Side-chain replacements in a minibinder against an Agrobacterium vitis DUF3310 protein

The starting design was a 66-residue minibinder modelled with its first and third helices lying against a DUF3310 domain-containing protein from Agrobacterium vitis.

Target sequence: MHENAQTVDHPAHYGSAADPYEVIKVLKAWLSREEFIGALKFNIIKYQARANKKDGAQDYAKSAWYAAYLDDFLKRNPA

Starting binder sequence: SEEEVFEQLKEDLKELLEIAKEKGIDPKFVKDIEKELKAVEDDPDSDPKDLAKLQLKLVKYLDKNN

In silico complex, binder last:
């Protein structure tokens, strides 16, 4: 396990008090592989849909963050 | 905390469902997911995994039908 978060600082809060990094860690530990992939995909889709409402460069960046996380996860955890 | 994760997943679901409703995407399916979300919210024994399963159900539907 390499939880060394050298690529990104702890992201700022996104509405509620929950740290997204901590949420992802919990989900990864609790969910099956399929469920966890689903949670990552859900967020990719959500932030792309939000960006279309507001022309939100930040929302595209958030979607890209989850997409990068998913790519790394799949490479480290092949089916 | 578990409560924080639960609330975050719930907010995430509500946000995407609201956008889907605004766009008129699959209104019967969206209504079914909203009913399931309400049932999870009303069940005192629910946990974040119940919400994650709903997120997965929505993703699988979109993958199959889009």
């Amino acid at each position: 396990m390499h939880e060394n978060a050298q690529t990104v600082d702890h992201p700022a809060h996104y509405g509620s008090a929950a740290d997204p990094y901590e949420v992802i860690k919990v989900l990864k530990a609790w969910l099956s592989r399929e469920e966890f992939i689903g949670a990552l995909k859900f967020n990719i889709i959500k932030y792309q849909a939000r960006a279309n409402k507001k022309d939100g460069a930040q929302d595209y960046a958030k979607s890209a963050w989850y997409a990068a996380y998913l790519d790394d996860f799949l490479k480290r955890n092949p089916a | 905390s578990e409560e924080e994760v639960f609330e975050q997943l719930k907010e995430d679901l509500k946000e995407l469902l609201e956008i889907a409703k605004e766009k008129g995407i699959d209104p019967k399916f969206v209504k079914d997911i909203e009913k399931e979300l309400k049932a999870v919210e009303d069940d005192p024994d629910s946990d974040p995994k119940d919400l994650a399963k709903l997120q997965l159900k929505l993703v699988k539907y979109l993958d199959k039908n889009n």

Helix 1 ran from the target's V23, V26, L27 and W30, across F42 and I45, to the basic residues K46, R50 and K53. Helix 3 covered the target's W30, L31, F42 and I45 and formed salt bridges with its E34, E35 and K41. All structures and effects on binding described here were computed, not measured. Each variant was built on the current lead, the best design up to that point, and compared with it. Replacements always refer to binder residues.

The pair E4->K and E15->K likely made the binder much looser than the starting design. E4 had only grazed the target's A18, whereas E15 had formed salt bridges with the target's K46 and R50. The variant could not be placed reliably on the target. Repulsion between the new K15 and those basic residues is a plausible cause, although neither replacement was tested alone.

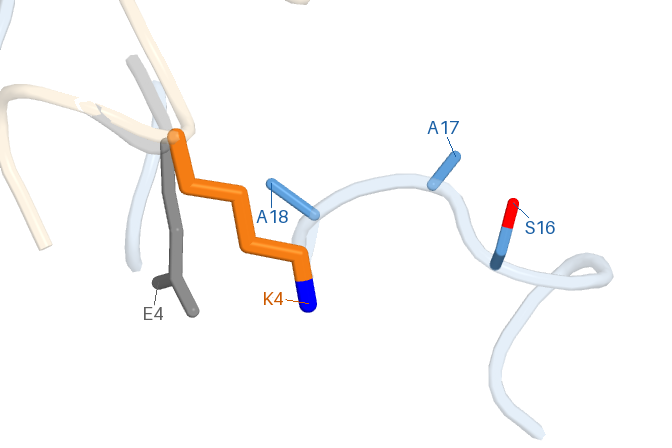
E4->K near the target's S16, A17 and A18, with the old side chain gray, the new one orange and target residues blue. Only one of the repeated predictions is pictured each time, with dashes for its possible hydrogen bonds; the text counts only contacts that most of the models share.

With E2->L and L16->M, the binder was predicted to bind more readily, and this variant became the current lead. Position 2 still lay against the target's W30, now with a nonpolar side chain better suited to an indole ring. M16 kept the leucine's contacts with the target's F42, I45 and K46, perhaps fitting them more flexibly. Either replacement could have supplied the gain.

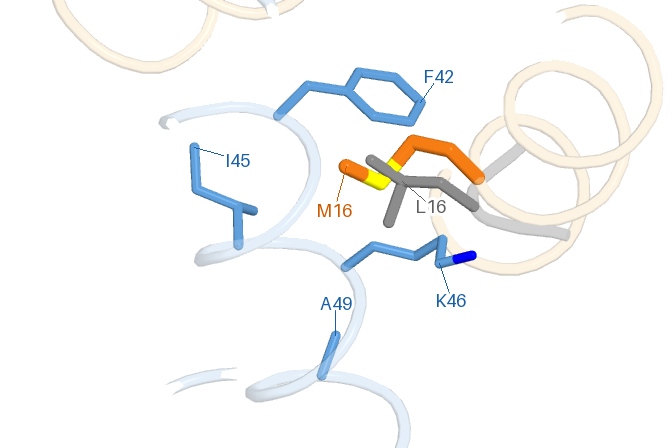
L16->M beside the target's F42, I45, K46 and A49.

The variant V5->A was computed to enhance affinity and was carried forward. Valine had touched the target's V23, V26 and L27, and alanine kept only the latter two. Meanwhile the binder's Q8 settled against V23 and its D12 gained a hydrogen bond to the target's N43, though a few contacts elsewhere lapsed. The smaller side chain may have let helix 1 seat more comfortably.

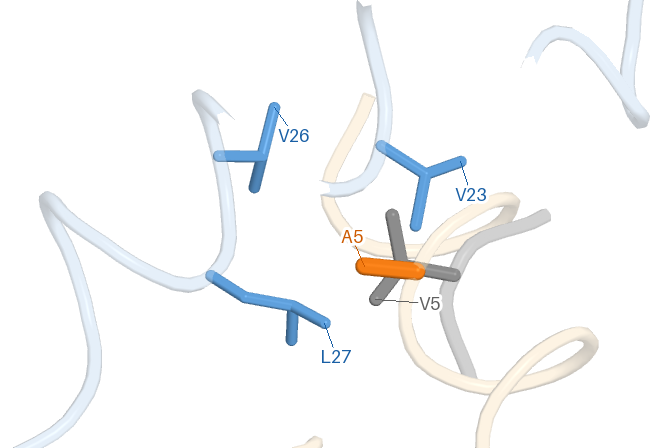
V5->A facing the target's V23, V26 and L27.

The modelled effect of L13->F with K53->L was strongly unfavorable. L13 had rested on the target's F42, while the binder's K53 had scarcely reached the target's E35. No dependable bound arrangement emerged. An aromatic ring at position 13 may have crowded F42, but the lost lysine could also have mattered.

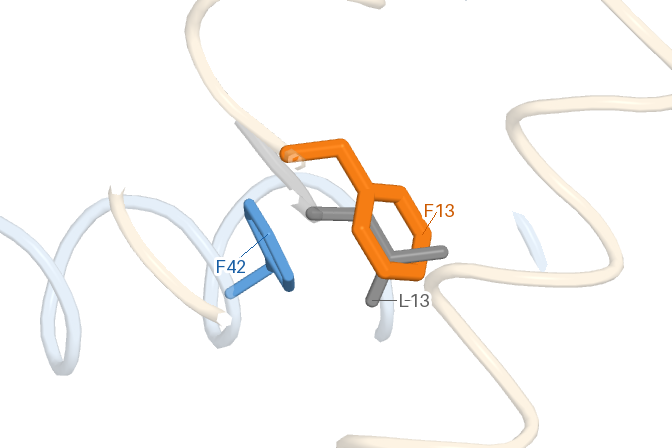
L13->F next to the target's F42.

Predicted affinity after A5->V and L9->I stood far below that of the current lead. I9 still met the target's L27, and V5 touched the target's V23 and V26 but not L27. The hydrogen bond from the binder's D12 to the target's N43 disappeared, despite new contacts elsewhere. Two beta-branched side chains a turn apart may have hindered the seating of the helix.

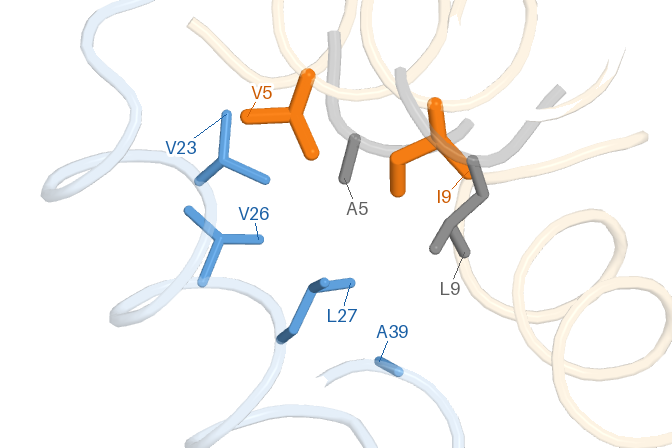
A5->V and L9->I with the target's V23, V26, L27 and A39.

Introducing Q55->W and V59->W likely loosened binding greatly. Q55 had lain against the target's F42, and V59 against its K41 and F42. With both tryptophans present, the position of the binder became uncertain, suggesting that this closely packed face had no room for two large rings.

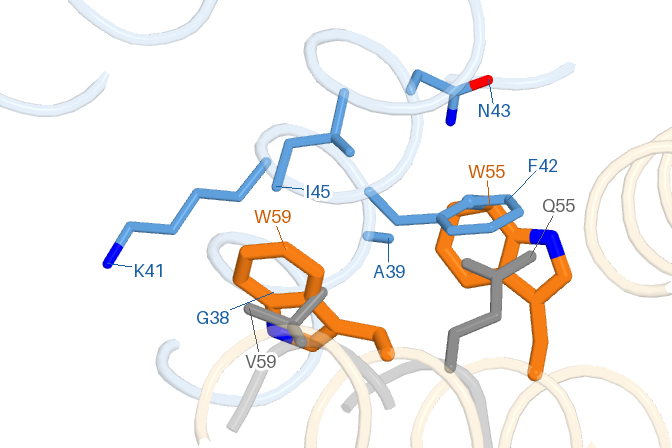
Q55->W and V59->W by the target's G38, A39, K41, F42, N43 and I45.

Carrying L58->I and D63->E, the binder was expected to bind more readily, and it became the current lead. I58 touched the target's F42 as leucine had. D63 had by this stage no steady partner, whereas E63 formed a salt bridge with the target's K41. The extra methylene of glutamate probably brought the charge within easier reach, though the isoleucine may share the credit.

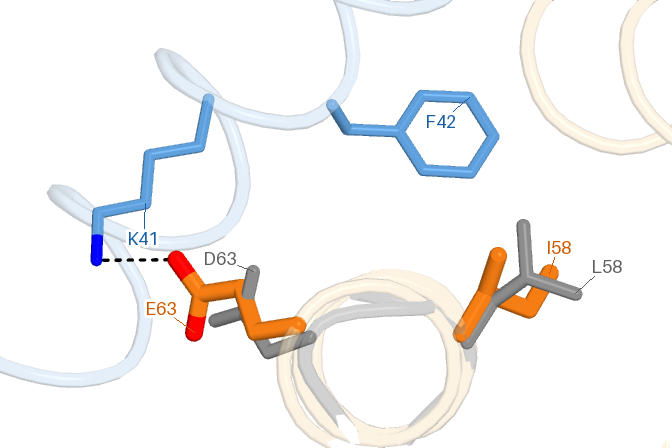
L58->I and D63->E beside the target's K41 and F42.

The variant combining L13->Y and E15->W was predicted to lower affinity sharply. It put a ring where leucine had met the target's F42 and removed the carboxylate that had paired with the target's K46 and R50. No trustworthy complex was obtained, so crowding and lost charge pairing both remained possible explanations.

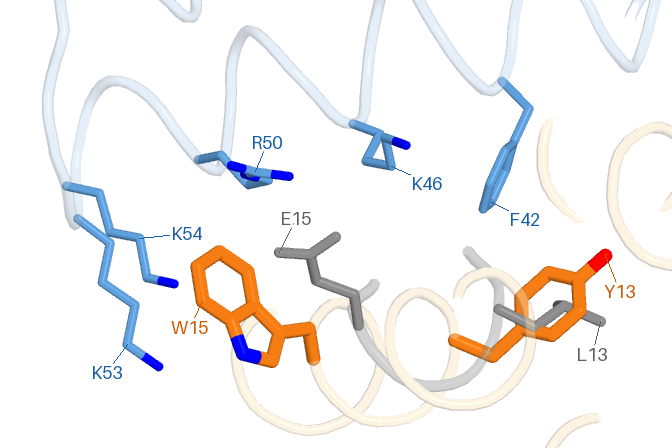
L13->Y and E15->W with the target's F42, K46, R50, K53 and K54.

D12->A together with A52->L was computed to be highly unfavorable for binding. A12 still touched the target's F42 but could not keep the salt bridge to its K46. L52 reached the target's E35 as well as L31, and the binder's K60 lost its salt bridge to the target's E34. The added bulk may have shifted helix 3 while helix 1 lost an anchor.

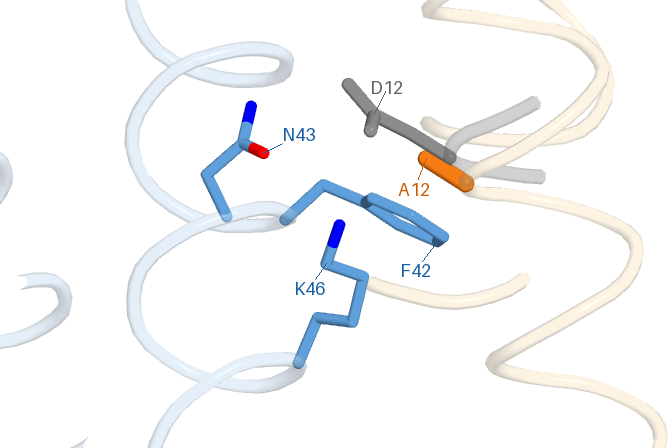
D12->A near the target's F42, N43 and K46.

After L62->V, modelled affinity stood about level with that of the current lead, which was retained. Both side chains packed against the target's I45, so a shorter aliphatic residue apparently sufficed there.

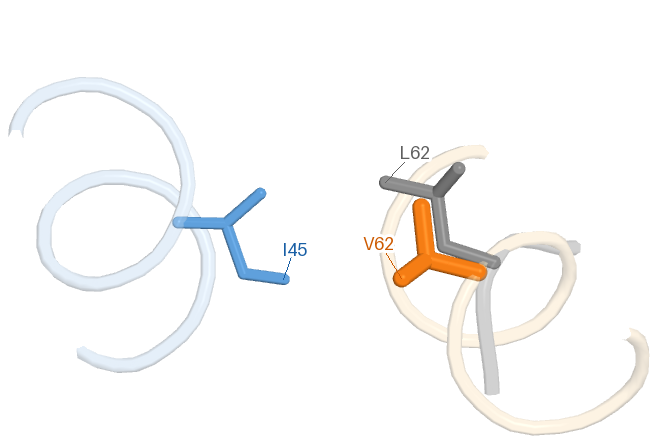
L62->V against the target's I45.

L2->I and E4->D likely made the binder neither tighter nor looser, and they were not kept. Isoleucine preserved the nonpolar contact with the target's W30, while position 4 exchanged the target's A17 for its neighbor A18. Both replacements conserved the chemistry at this end of the interface.

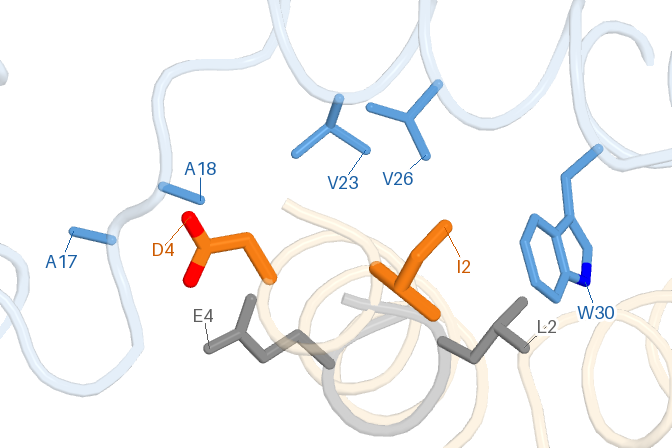
L2->I and E4->D with the target's A17, A18, V23, V26 and W30.

Given A5->V and V59->I, the binder was predicted to bind less readily. I59 kept the contacts with the target's K41 and F42. Valine at position 5 again touched the target's V23 and V26 without L27, and the binder's D12 slipped off F42. The earlier gain from V5->A alone made position 5 the likelier cause.

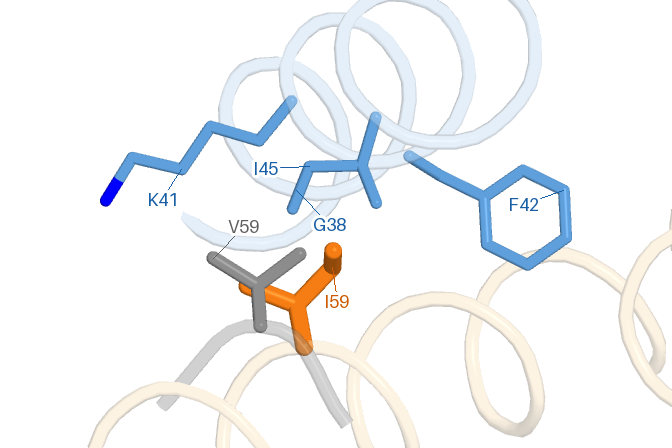
V59->I beside the target's G38, K41, F42 and I45.

The variant E15->M with D47->F was computed to lower affinity. Methionine still lay along the target's K46 and R50 but could form neither salt bridge. In the binder's loop, D47 had just brushed the target's W30, and F47 found no steady partner. The result suggested that packing at position 15 could not stand in for charge, although the binder's A5 and P48 also lost contacts.

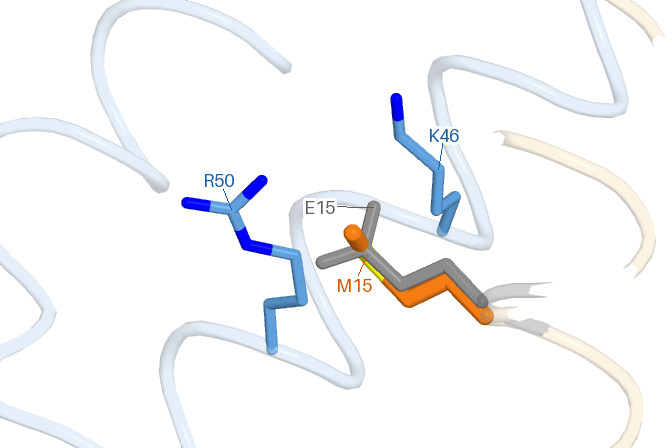
E15->M alongside the target's K46 and R50.

The predicted effect of S1->V and A5->V was markedly unfavorable. S1 had been in faint contact with the target's V26, and V1 made no lasting contact. V5 once more favored the target's V23 over L27. The direction agreed with the other returns to valine, but these small contact changes did not explain the size of the loss.

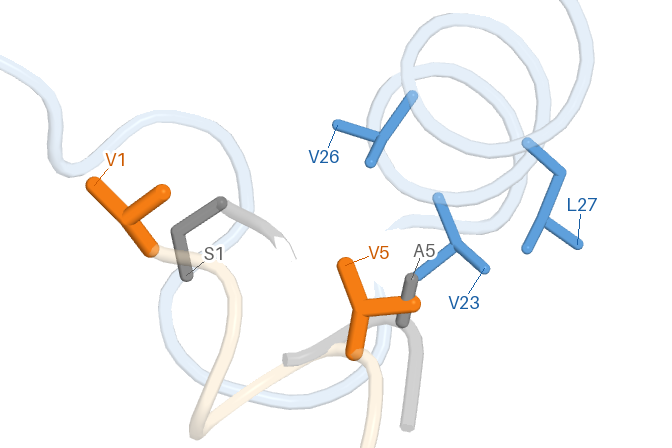
S1->V and A5->V near the target's V23, V26 and L27.

Expected affinity after Q55->I and E63->W fell well below that of the current lead. I55 remained on the target's F42, but the binder's L13 lost contact with that ring. W63 packed against the target's K41 and I45 in place of the salt bridge to K41. The added nonpolar surface apparently did not make up for the lost charge pair or the disturbed packing.

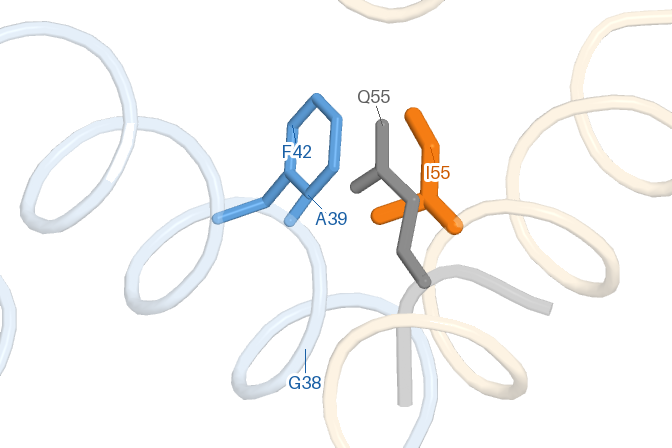
Q55->I by the target's G38, A39 and F42.

E4->R with A52->L likely produced a much looser binder. E4 had rested on the target's A17, whereas arginine only skimmed A17 and A18. L52 touched the target's W30 in addition to L31, and the binder's K49 gained a hydrogen bond to the W30 backbone. The contacts offered no clear reason for the decline, though both variants containing L52 fared poorly, as did both with a basic residue at position 4.

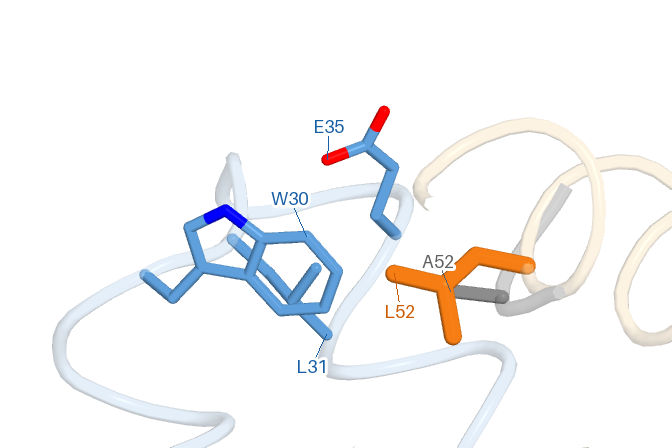
A52->L facing the target's W30, L31 and E35.

The best design overall carried E2->L, V5->A, L16->M, L58->I and D63->E. It was predicted to bind far better than the starting design, and its interface was modelled with confidence.

Final binder sequence: SLEEAFEQLKEDLKEMLEIAKEKGIDPKFVKDIEKELKAVEDDPDSDPKDLAKLQLKIVKYLEKNN

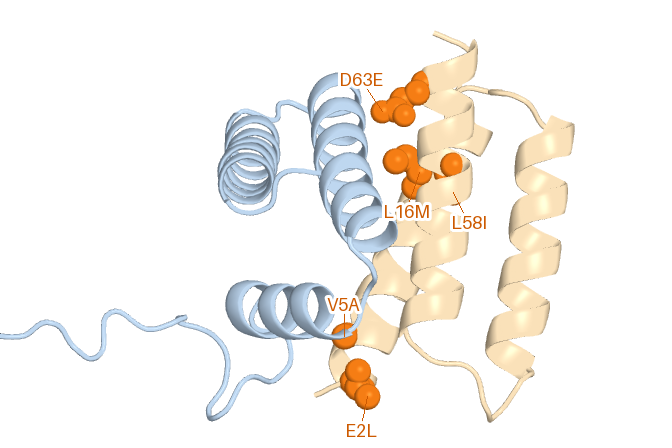
The final complex, with the target pale blue, the binder pale orange and side chains that differ from the start shown as orange spheres.

The predictions favored a binder that surrounds the target's F42 and I45 with moderately sized side chains: L13, M16, Q55, I58, V59 and either leucine or valine at 62. They also favored leucine or isoleucine at binder position 2 against the target's W30, and alanine at position 5 against its V26 and L27. Around this core, the preferred design matched the target's charges, with the binder's D12 and E15 facing K46 and R50, E22 facing K53, and E63 facing K41. The binder's K49 and K60, never replaced, paired with the target's E35 and E34.

The predictions argued against returning to valine at binder position 5, placing aromatic rings at 13, 55 or 59, enlarging A52, putting a basic residue at 4, and removing the acids at 12, 15 or 63. Apart from position 5, these cautions came from paired replacements and are less certain individually. On the whole, close fit and complementary charge were favored over added hydrophobic bulk.